Client: A phenylalanine on one of the target's helices stands out in this site, flanked by a strand and by charged side chains. The target is an EthD domain-containing protein from an unclassified Rhodococcus.

Target sequence: MVKLIILIKRRPDITHAEFRDRYERHASLALNYLKDVLIDYRRSYPVKEHPYMSAETGIEPSQFEYDVVTEMRLRSKEDLNVLFSILAEPKVKEVIRADGETFQDPTSIRILVCEEERSKLSDDTVTF

Starting minibinder, 63 residues: SLSDEILSEFLTNKYGALYYNPTPENIDAFVAKARKLIAKTDDKDLADVLANQIKILEEEKRR

A model of the two together, with the target as the first chain:
Amino acid sequence: MVKLIILIKRRPDITHAEFRDRYERHASLALNYLKDVLIDYRRSYPVKEHPYMSAETGIEPSQFEYDVVTEMRLRSKEDLNVLFSILAEPKVKEVIRADGETFQDPTSIRILVCEEERSKLSDDTVTF
Amino acid sequence: SLSDEILSEFLTNKYGALYYNPTPENIDAFVAKARKLIAKTDDKDLADVLANQIKILEEEKRR
């Protein structure tokens, strides 16, 4: 099992809401090419603005600098090679890069190759 | 693991800075770095991923 975590900041000329809307459409576009290699594909959007936290208290809701935490789960590092080979095909690369440039800050992108540990919860705690 | 840290840094630099400025000189620098990492590692999986990245970069340079 391989986990990729991908950290991205929004372009400074769009809102957090615009970034989320665009990235969700981008993710759907990417799945046209990646659905057979990805086991799981998630985007988590940290809360950046909270009216009651920042306006009334002076407390910032988050100091985390990224606008999304993306997770991709793959079977193996062999499937990483499949993933990157698909993304490197000229037509796919053109489509994905051109779309991403409309909402992502390209200098912000960080990629973390992770070992993932998962707790088994449902099978041990099943009740009526 | 150290291999996962090495790969994370390589992919971050490739899919950040290089992806948006892929001059032949920048591609050559990344390929050279990947070849040095391949030569140093006993981890076959790391070596295979880096070799595939070299293949991709060499193909892009020919375009």
């Amino acid at each position: 099992m391989v986990k990729l975590i991908i950290l991205i900041k929004r372009r400074p000329d769009i809102t957090h809401a615009e970034f989320r809307d665009r990235y969700e459409r981008h993710a759907s576009l990417a799945l046209n090419y990646l659905k057979d290699v990805l086991i799981d594909y998630r985007r988590s959007y940290p809360v950046k603005e909270h009216p009651y936290m920042s306006a009334e208290t002076g407390i910032e809701p988050s100091q985390f600098e990224y606008d999304v935490v993306t997770e991709m789960r793959l079977r193996s590092k062999e499937d990483l090679n499949v993933l990157f080979s698909i993304l490197a095909e000229p037509k796919v690369k053109e489509v994905i890069r051109a779309d991403g440039e409309t909402f992502q800050d390209p200098t912000s992108i960080r990629i973390l190759v992770c070992e993932e540990e998962r707790s088994k919860l449902s099978d041990d705690t099943v009740t009526f | 693991s150290l291999s996962d840290e090495i790969l994370s840094e390589f992919l971050t630099n490739k899919y950040g800075a290089l992806y948006y400025n892929p001059t032949p000189e920048n591609i050559d620098a990344f390929v050279a770095k990947a070849r040095k990492l391949i030569a140093k590692t006993d981890d076959k999986d790391l070596a295979d991923v880096l070799a595939n990245q070299i293949k991709i970069l060499e193909e892009e340079k020919r375009r």

Consultant: That is the target's Phe84. Every structure and outcome here is a computational estimate, not a measurement. The binder's first helix lies along the target strand around Ile111, and its third runs past Lys77, Asn81 and Phe84. All substitutions are in the binder, and residues numbered above 63 belong to the target.

Client: Asp48→Glu with Val49→Ile would impair recognition. True?

Consultant: Not true; predicted recognition stays steady, and neither is kept. The larger Ile49 reaches Lys77, but Glu48 loses the backbone hydrogen bond to Asn81, so the changes may offset each other.

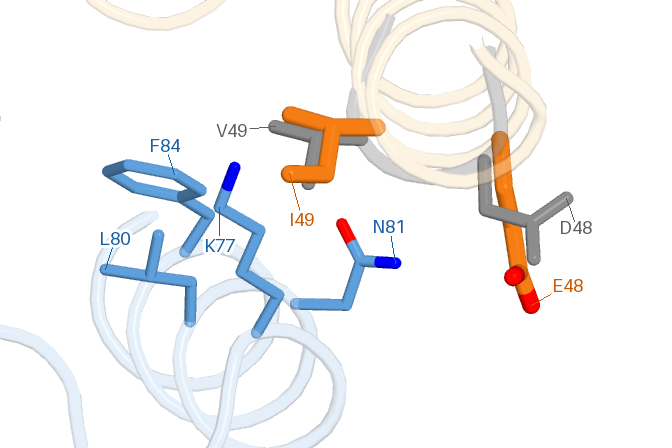
Asp48→Glu and Val49→Ile near Lys77, Asn81 and Phe84, with old side chains gray, new ones orange and target residues blue. Throughout, dashed lines are the polar contacts of just the one model drawn; only those that persist from model to model count as bonds in the text.

Client: If I drop Leu11→Ile with Arg63→Ala, do I miss a better binder?

Consultant: No, predicted binding declines sharply. Ile11 still meets Phe84 and Ile111, while Ala63 loses the contact with Pro90. Either that loss or isoleucine's different branching could be responsible.

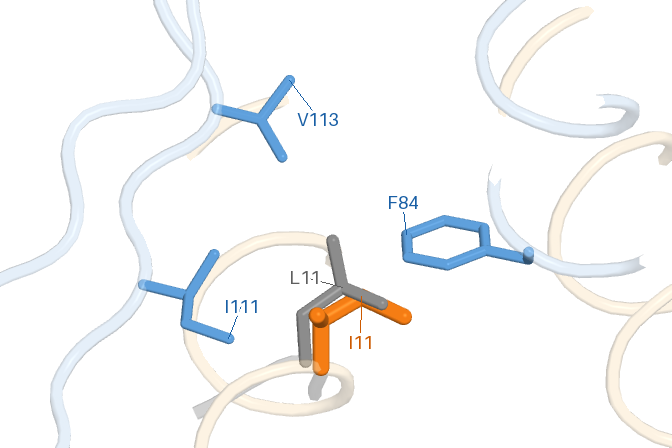
Leu11→Ile beside Phe84, Ile111 and Val113.

Client: Does Tyr15→Asn with Asp45→Glu gain or lose affinity?

Consultant: It loses a great deal of predicted affinity, and has no reliable docked arrangement. Tyr15 lies against Phe84 and Ile111, which a small polar residue would probably cover poorly, though the change beside Lys77 may matter too.

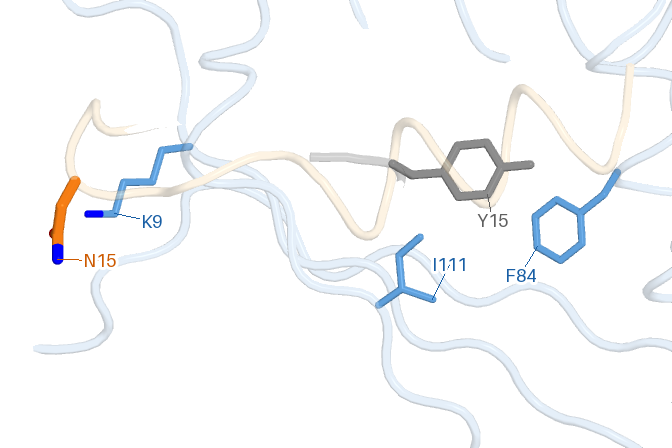
Tyr15→Asn overlaid on the earlier pose, with the target's Lys9, Phe84 and Ile111.

Client: What do Gly16→Asn and Val49→Ile do to binding strength?

Consultant: Predicted strength increases, making this the best design so far. Glycine only grazes Pro106, whereas Asn16 hydrogen-bonds to the backbone of Ile109. Ile49 rests against Lys77 and Asn81, and Tyr15 moves toward Ile109. Ile49 brought no gain in its earlier pairing, which hints at Asn16 without isolating it.

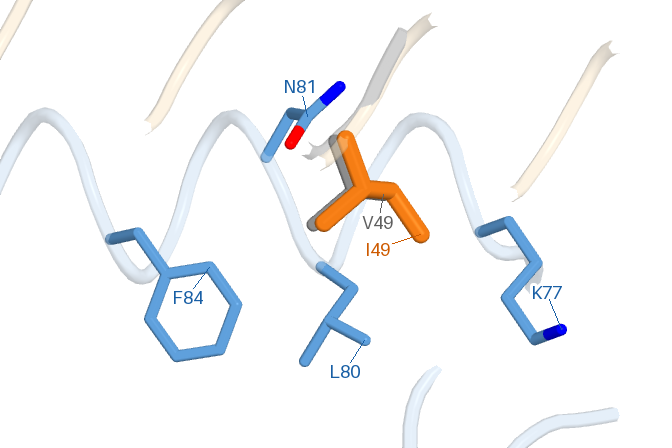
Val49→Ile beside Lys77, Leu80 and Asn81.

Client: Leu37→Glu with Asn52→His would weaken recognition. True?

Consultant: Not true; predicted recognition improves, and both are carried forward. His52 keeps asparagine's hydrogen bonds to Ser85 and the Asn81 backbone, and position 37, in the second helix, stays off the interface. The contacts don't explain the gain.

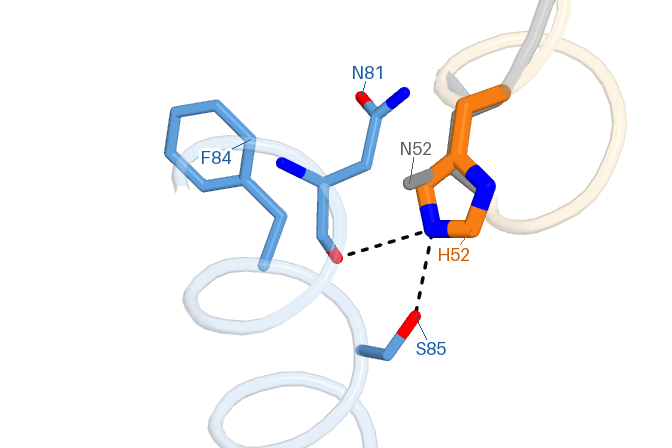
Asn52→His with Asn81, Phe84 and Ser85.

Client: I'm tempted to skip Ser8→Ile with Gln53→Ile. Would I miss an improvement?

Consultant: No, modelled binding falls steeply. Ile53 gains contact with Phe84, but the binder shifts. Ser8 nestles against Leu112 and hydrogen-bonds to the Val113 backbone; Ile8 does neither, suggesting that a polar group suits this strand edge.

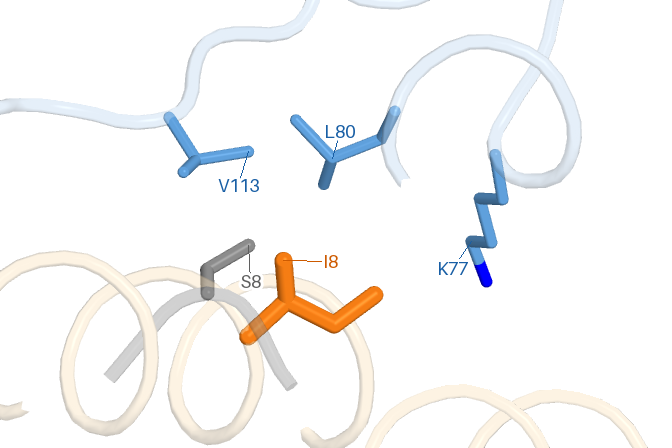
Ser8→Ile near Lys77, Leu80 and Val113, with the old binder overlaid on the new pose.

Client: Tell me whether Thr12→Phe with Tyr15→Ile gains or loses affinity.

Consultant: It loses predicted affinity. Phe12 still touches Arg110 but lacks threonine's hydrogen bond to the Ile111 backbone. Ile15 keeps contact with Ile109, while Asn16 loses its bond there. Weaker attachment along the strand is a plausible cause.

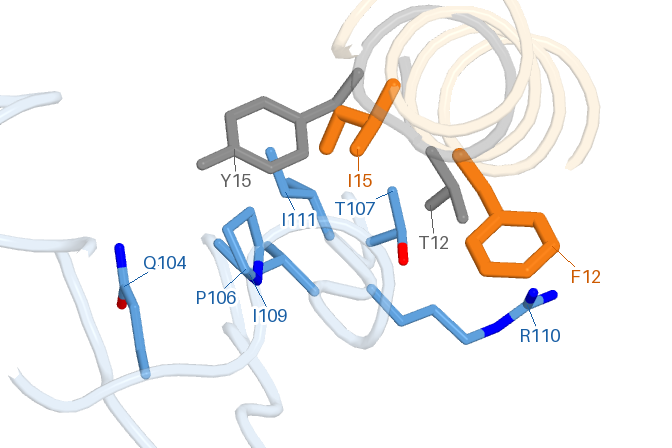
Thr12→Phe and Tyr15→Ile near Ile109, Arg110 and Ile111.

Client: What is the impact of Tyr19→Trp with His52→Asn?

Consultant: Computed binding strength is about the same, so neither is adopted. Trp19 gives up tyrosine's hydrogen bonds to Arg97 and Glu101 but lies against Lys93 and Arg97, whose long side chains can support a ring. Asn52 makes the same contacts as histidine.

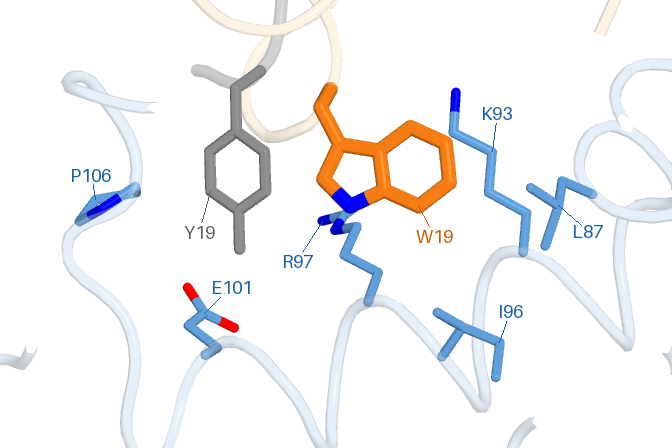
Tyr19→Trp among Lys93, Arg97, Glu101 and Pro106.

Client: Tyr15→Lys with Ile49→Val would impair recognition. True?

Consultant: True, according to the prediction. Lys15 touches Ile109 and Ile111, and Val49 still reaches Lys77. A charge beside those greasy isoleucines may be costly, although the smaller valine could contribute.

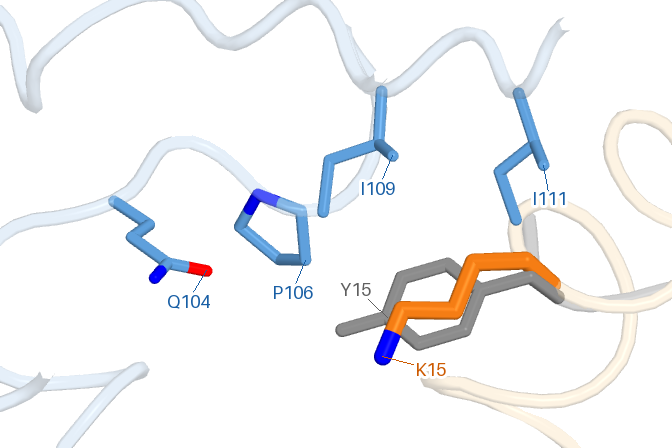
Tyr15→Lys near Pro106, Ile109 and Ile111.

Client: Would leaving out Leu7→Met with Thr12→Glu cost me a better binder?

Consultant: No, predicted binding is far poorer, with no dependable pose. Leu7 normally rests on Val113, and Thr12 bonds to the Ile111 backbone. Glutamate might seem suited to nearby Arg110, but it may be too long to replace that short hydroxyl link.

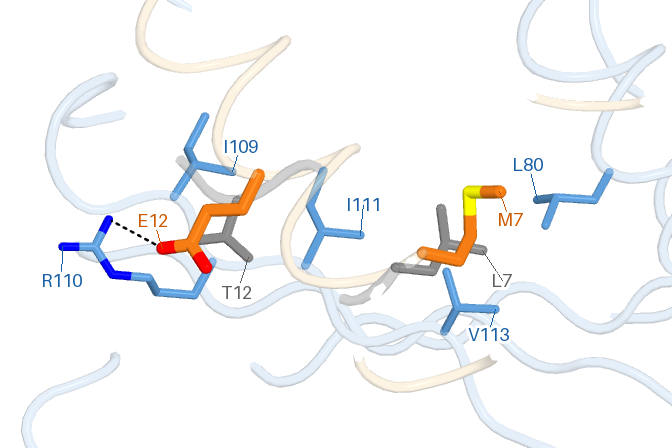
Leu7→Met and Thr12→Glu near Arg110, Ile111 and Val113.

Client: Does affinity rise or fall with Lys14→Leu and Tyr15→Phe?

Consultant: Predicted affinity rises, and this becomes the best design so far. Lys14 has no lasting target contact, but Leu14 reaches Phe84. Phe15, lacking the hydroxyl, adds Phe84 and Ile111 to its Ile109 contact. The binder's Leu18 now meets Ala88, and Tyr19 hydrogen-bonds to the Leu87 backbone, while Asn16 loses its bond to Ile109. Together, the substitutions appear to build a more continuous hydrophobic face.

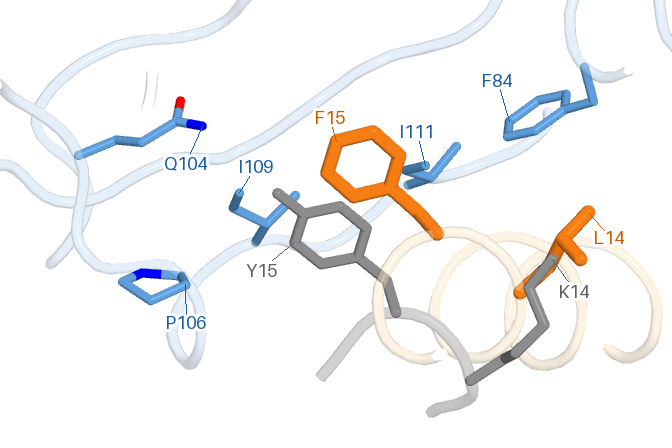
Lys14→Leu and Tyr15→Phe with Phe84, Ile109 and Ile111.

Client: How do Leu14→Trp and Tyr19→Glu affect binding strength?

Consultant: Predicted strength decreases greatly. Trp14 still touches Phe84, but Leu18 leaves Ala88. Glu19 stays near Lys93 and Arg97 while losing Leu87 and Ile96, so opposite charge seems a poor replacement for the ring. Tryptophan's bulk may also interfere.

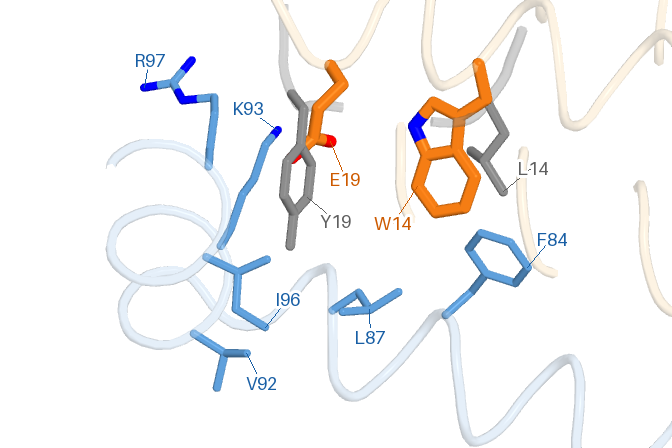
Leu14→Trp and Tyr19→Glu near Phe84, Leu87, Lys93 and Arg97.

Client: Ser8→Asp with Tyr19→Phe would harm recognition. True?

Consultant: True, modelled recognition suffers. Asp8 retains serine's contacts, and Phe19 retains the ring's packing but cannot bond to the Leu87 backbone. Phe15 also slips off Phe84. The missing hydroxyl or the added charge could be responsible.

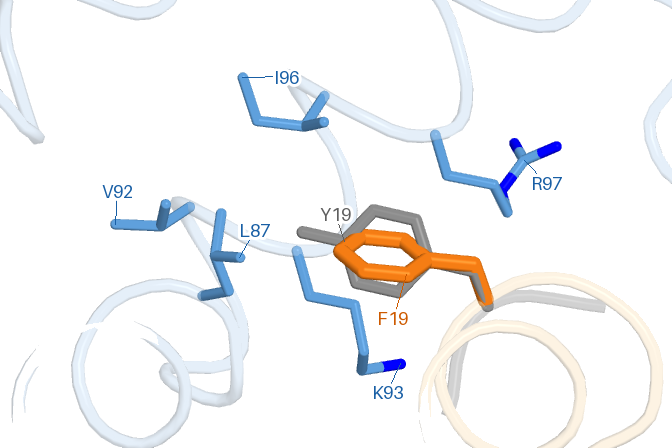
Tyr19→Phe among Leu87, Lys93, Ile96 and Arg97.

Client: I'm tempted to drop Leu14→His with His52→Asn. Would I miss a stronger binder?

Consultant: No, binding is expected to decline sharply. Both positions keep their partners, but Leu18 loses Ala88 and Ser8 loses Leu112. Asn52 was tolerated in another pairing, so suspicion falls on placing polar histidine against Phe84.

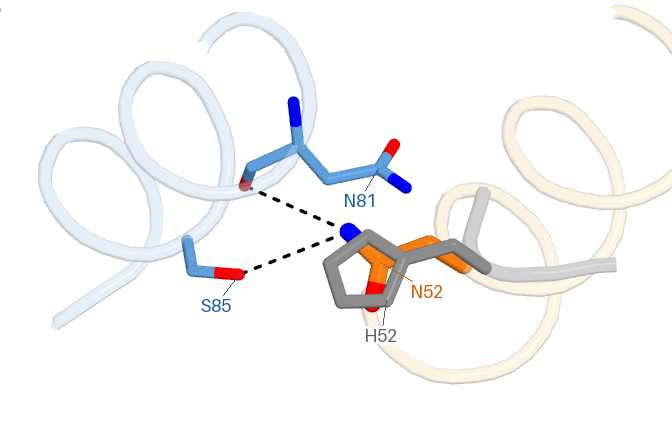
His52→Asn beside Asn81 and Ser85.

Client: Does Tyr19→Asp with Asp48→Leu gain or lose affinity?

Consultant: It loses heavily in the prediction. Short, charged Asp19 holds none of tyrosine's contacts, and Leu14 and Leu18 lose theirs too. Position 48 only brushes Asn81 either way, so the missing ring is the likelier cause.

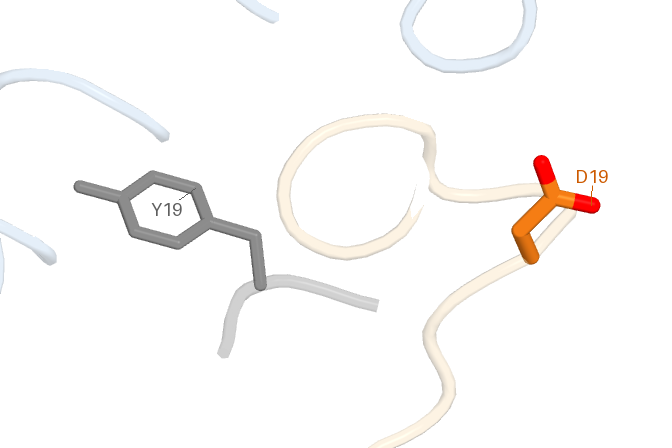
Tyr19→Asp, with the old binder overlaid on the new pose and no target residue close enough to draw.

Client: What is the effect of Tyr19→Gln with Arg63→Ile?

Consultant: Predicted binding strength drops a long way. Gln19 keeps only Arg97, leaving Leu87, Lys93 and Ile96, so removing the ring seems costly even without adding charge. Ile63 also loses Pro90, however, and the effects can't be separated.

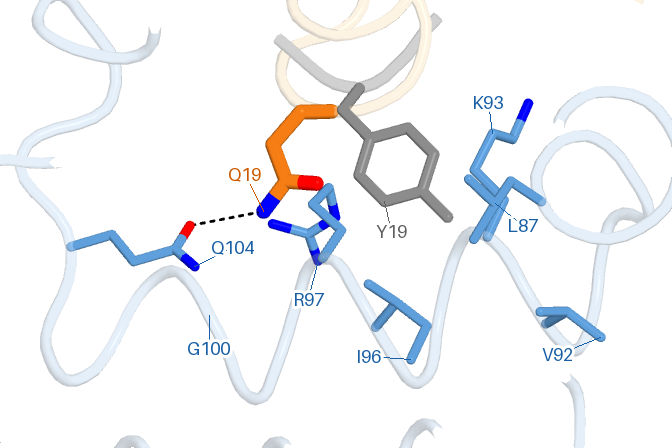
Tyr19→Gln near Leu87, Lys93, Ile96 and Arg97.

Client: Which design is best overall?

Consultant: The one carrying Lys14→Leu, Tyr15→Phe, Gly16→Asn, Leu37→Glu, Val49→Ile and Asn52→His. It is predicted to bind far better than the start, with a confidently modelled interface.

Final sequence: SLSDEILSEFLTNLFNALYYNPTPENIDAFVAKARKEIAKTDDKDLADILAHQIKILEEEKRR

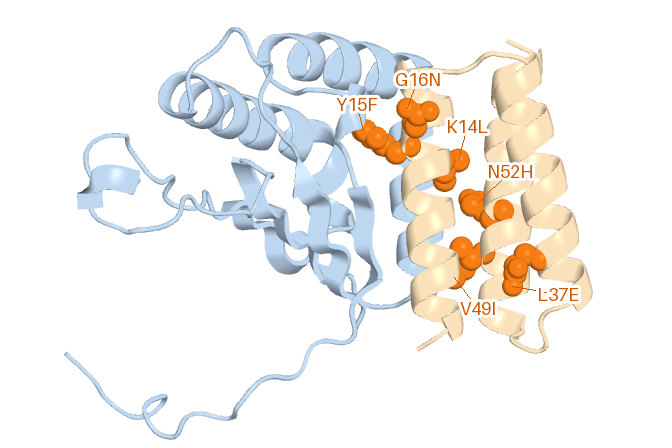
The whole final complex, with the target pale blue, the binder pale orange and side chains that differ from the start as orange spheres.

Client: What does this target want from a binder?

Consultant: The predictions favor a hydrophobic face over the target's Phe84, Ile109 and Ile111, supplied by the binder's Leu11, Leu14 and Phe15, with Leu7 and Leu18 at its margins. Position 19 does best with a large aromatic residue; in the final pose, tyrosine both fits among Leu87, Lys93, Ile96 and Arg97 and bonds to the backbone. Small hydroxyl-bearing Ser8 and Thr12 suit the strand edge.

On the third helix, the favored design has Ile49 against Lys77 and a hydrogen-bonding residue at 52 for Asn81 and Ser85. It also retains salt bridges from Asp4 to Lys77 and Glu60 to Lys93, and the Arg63 contact with Pro90.

The predictions disfavor bulky replacements at 8 and 12, tryptophan or histidine at 14, and loss of the aromatic ring at 15 or 19. Because substitutions come in pairs throughout, each single-position preference remains an inference.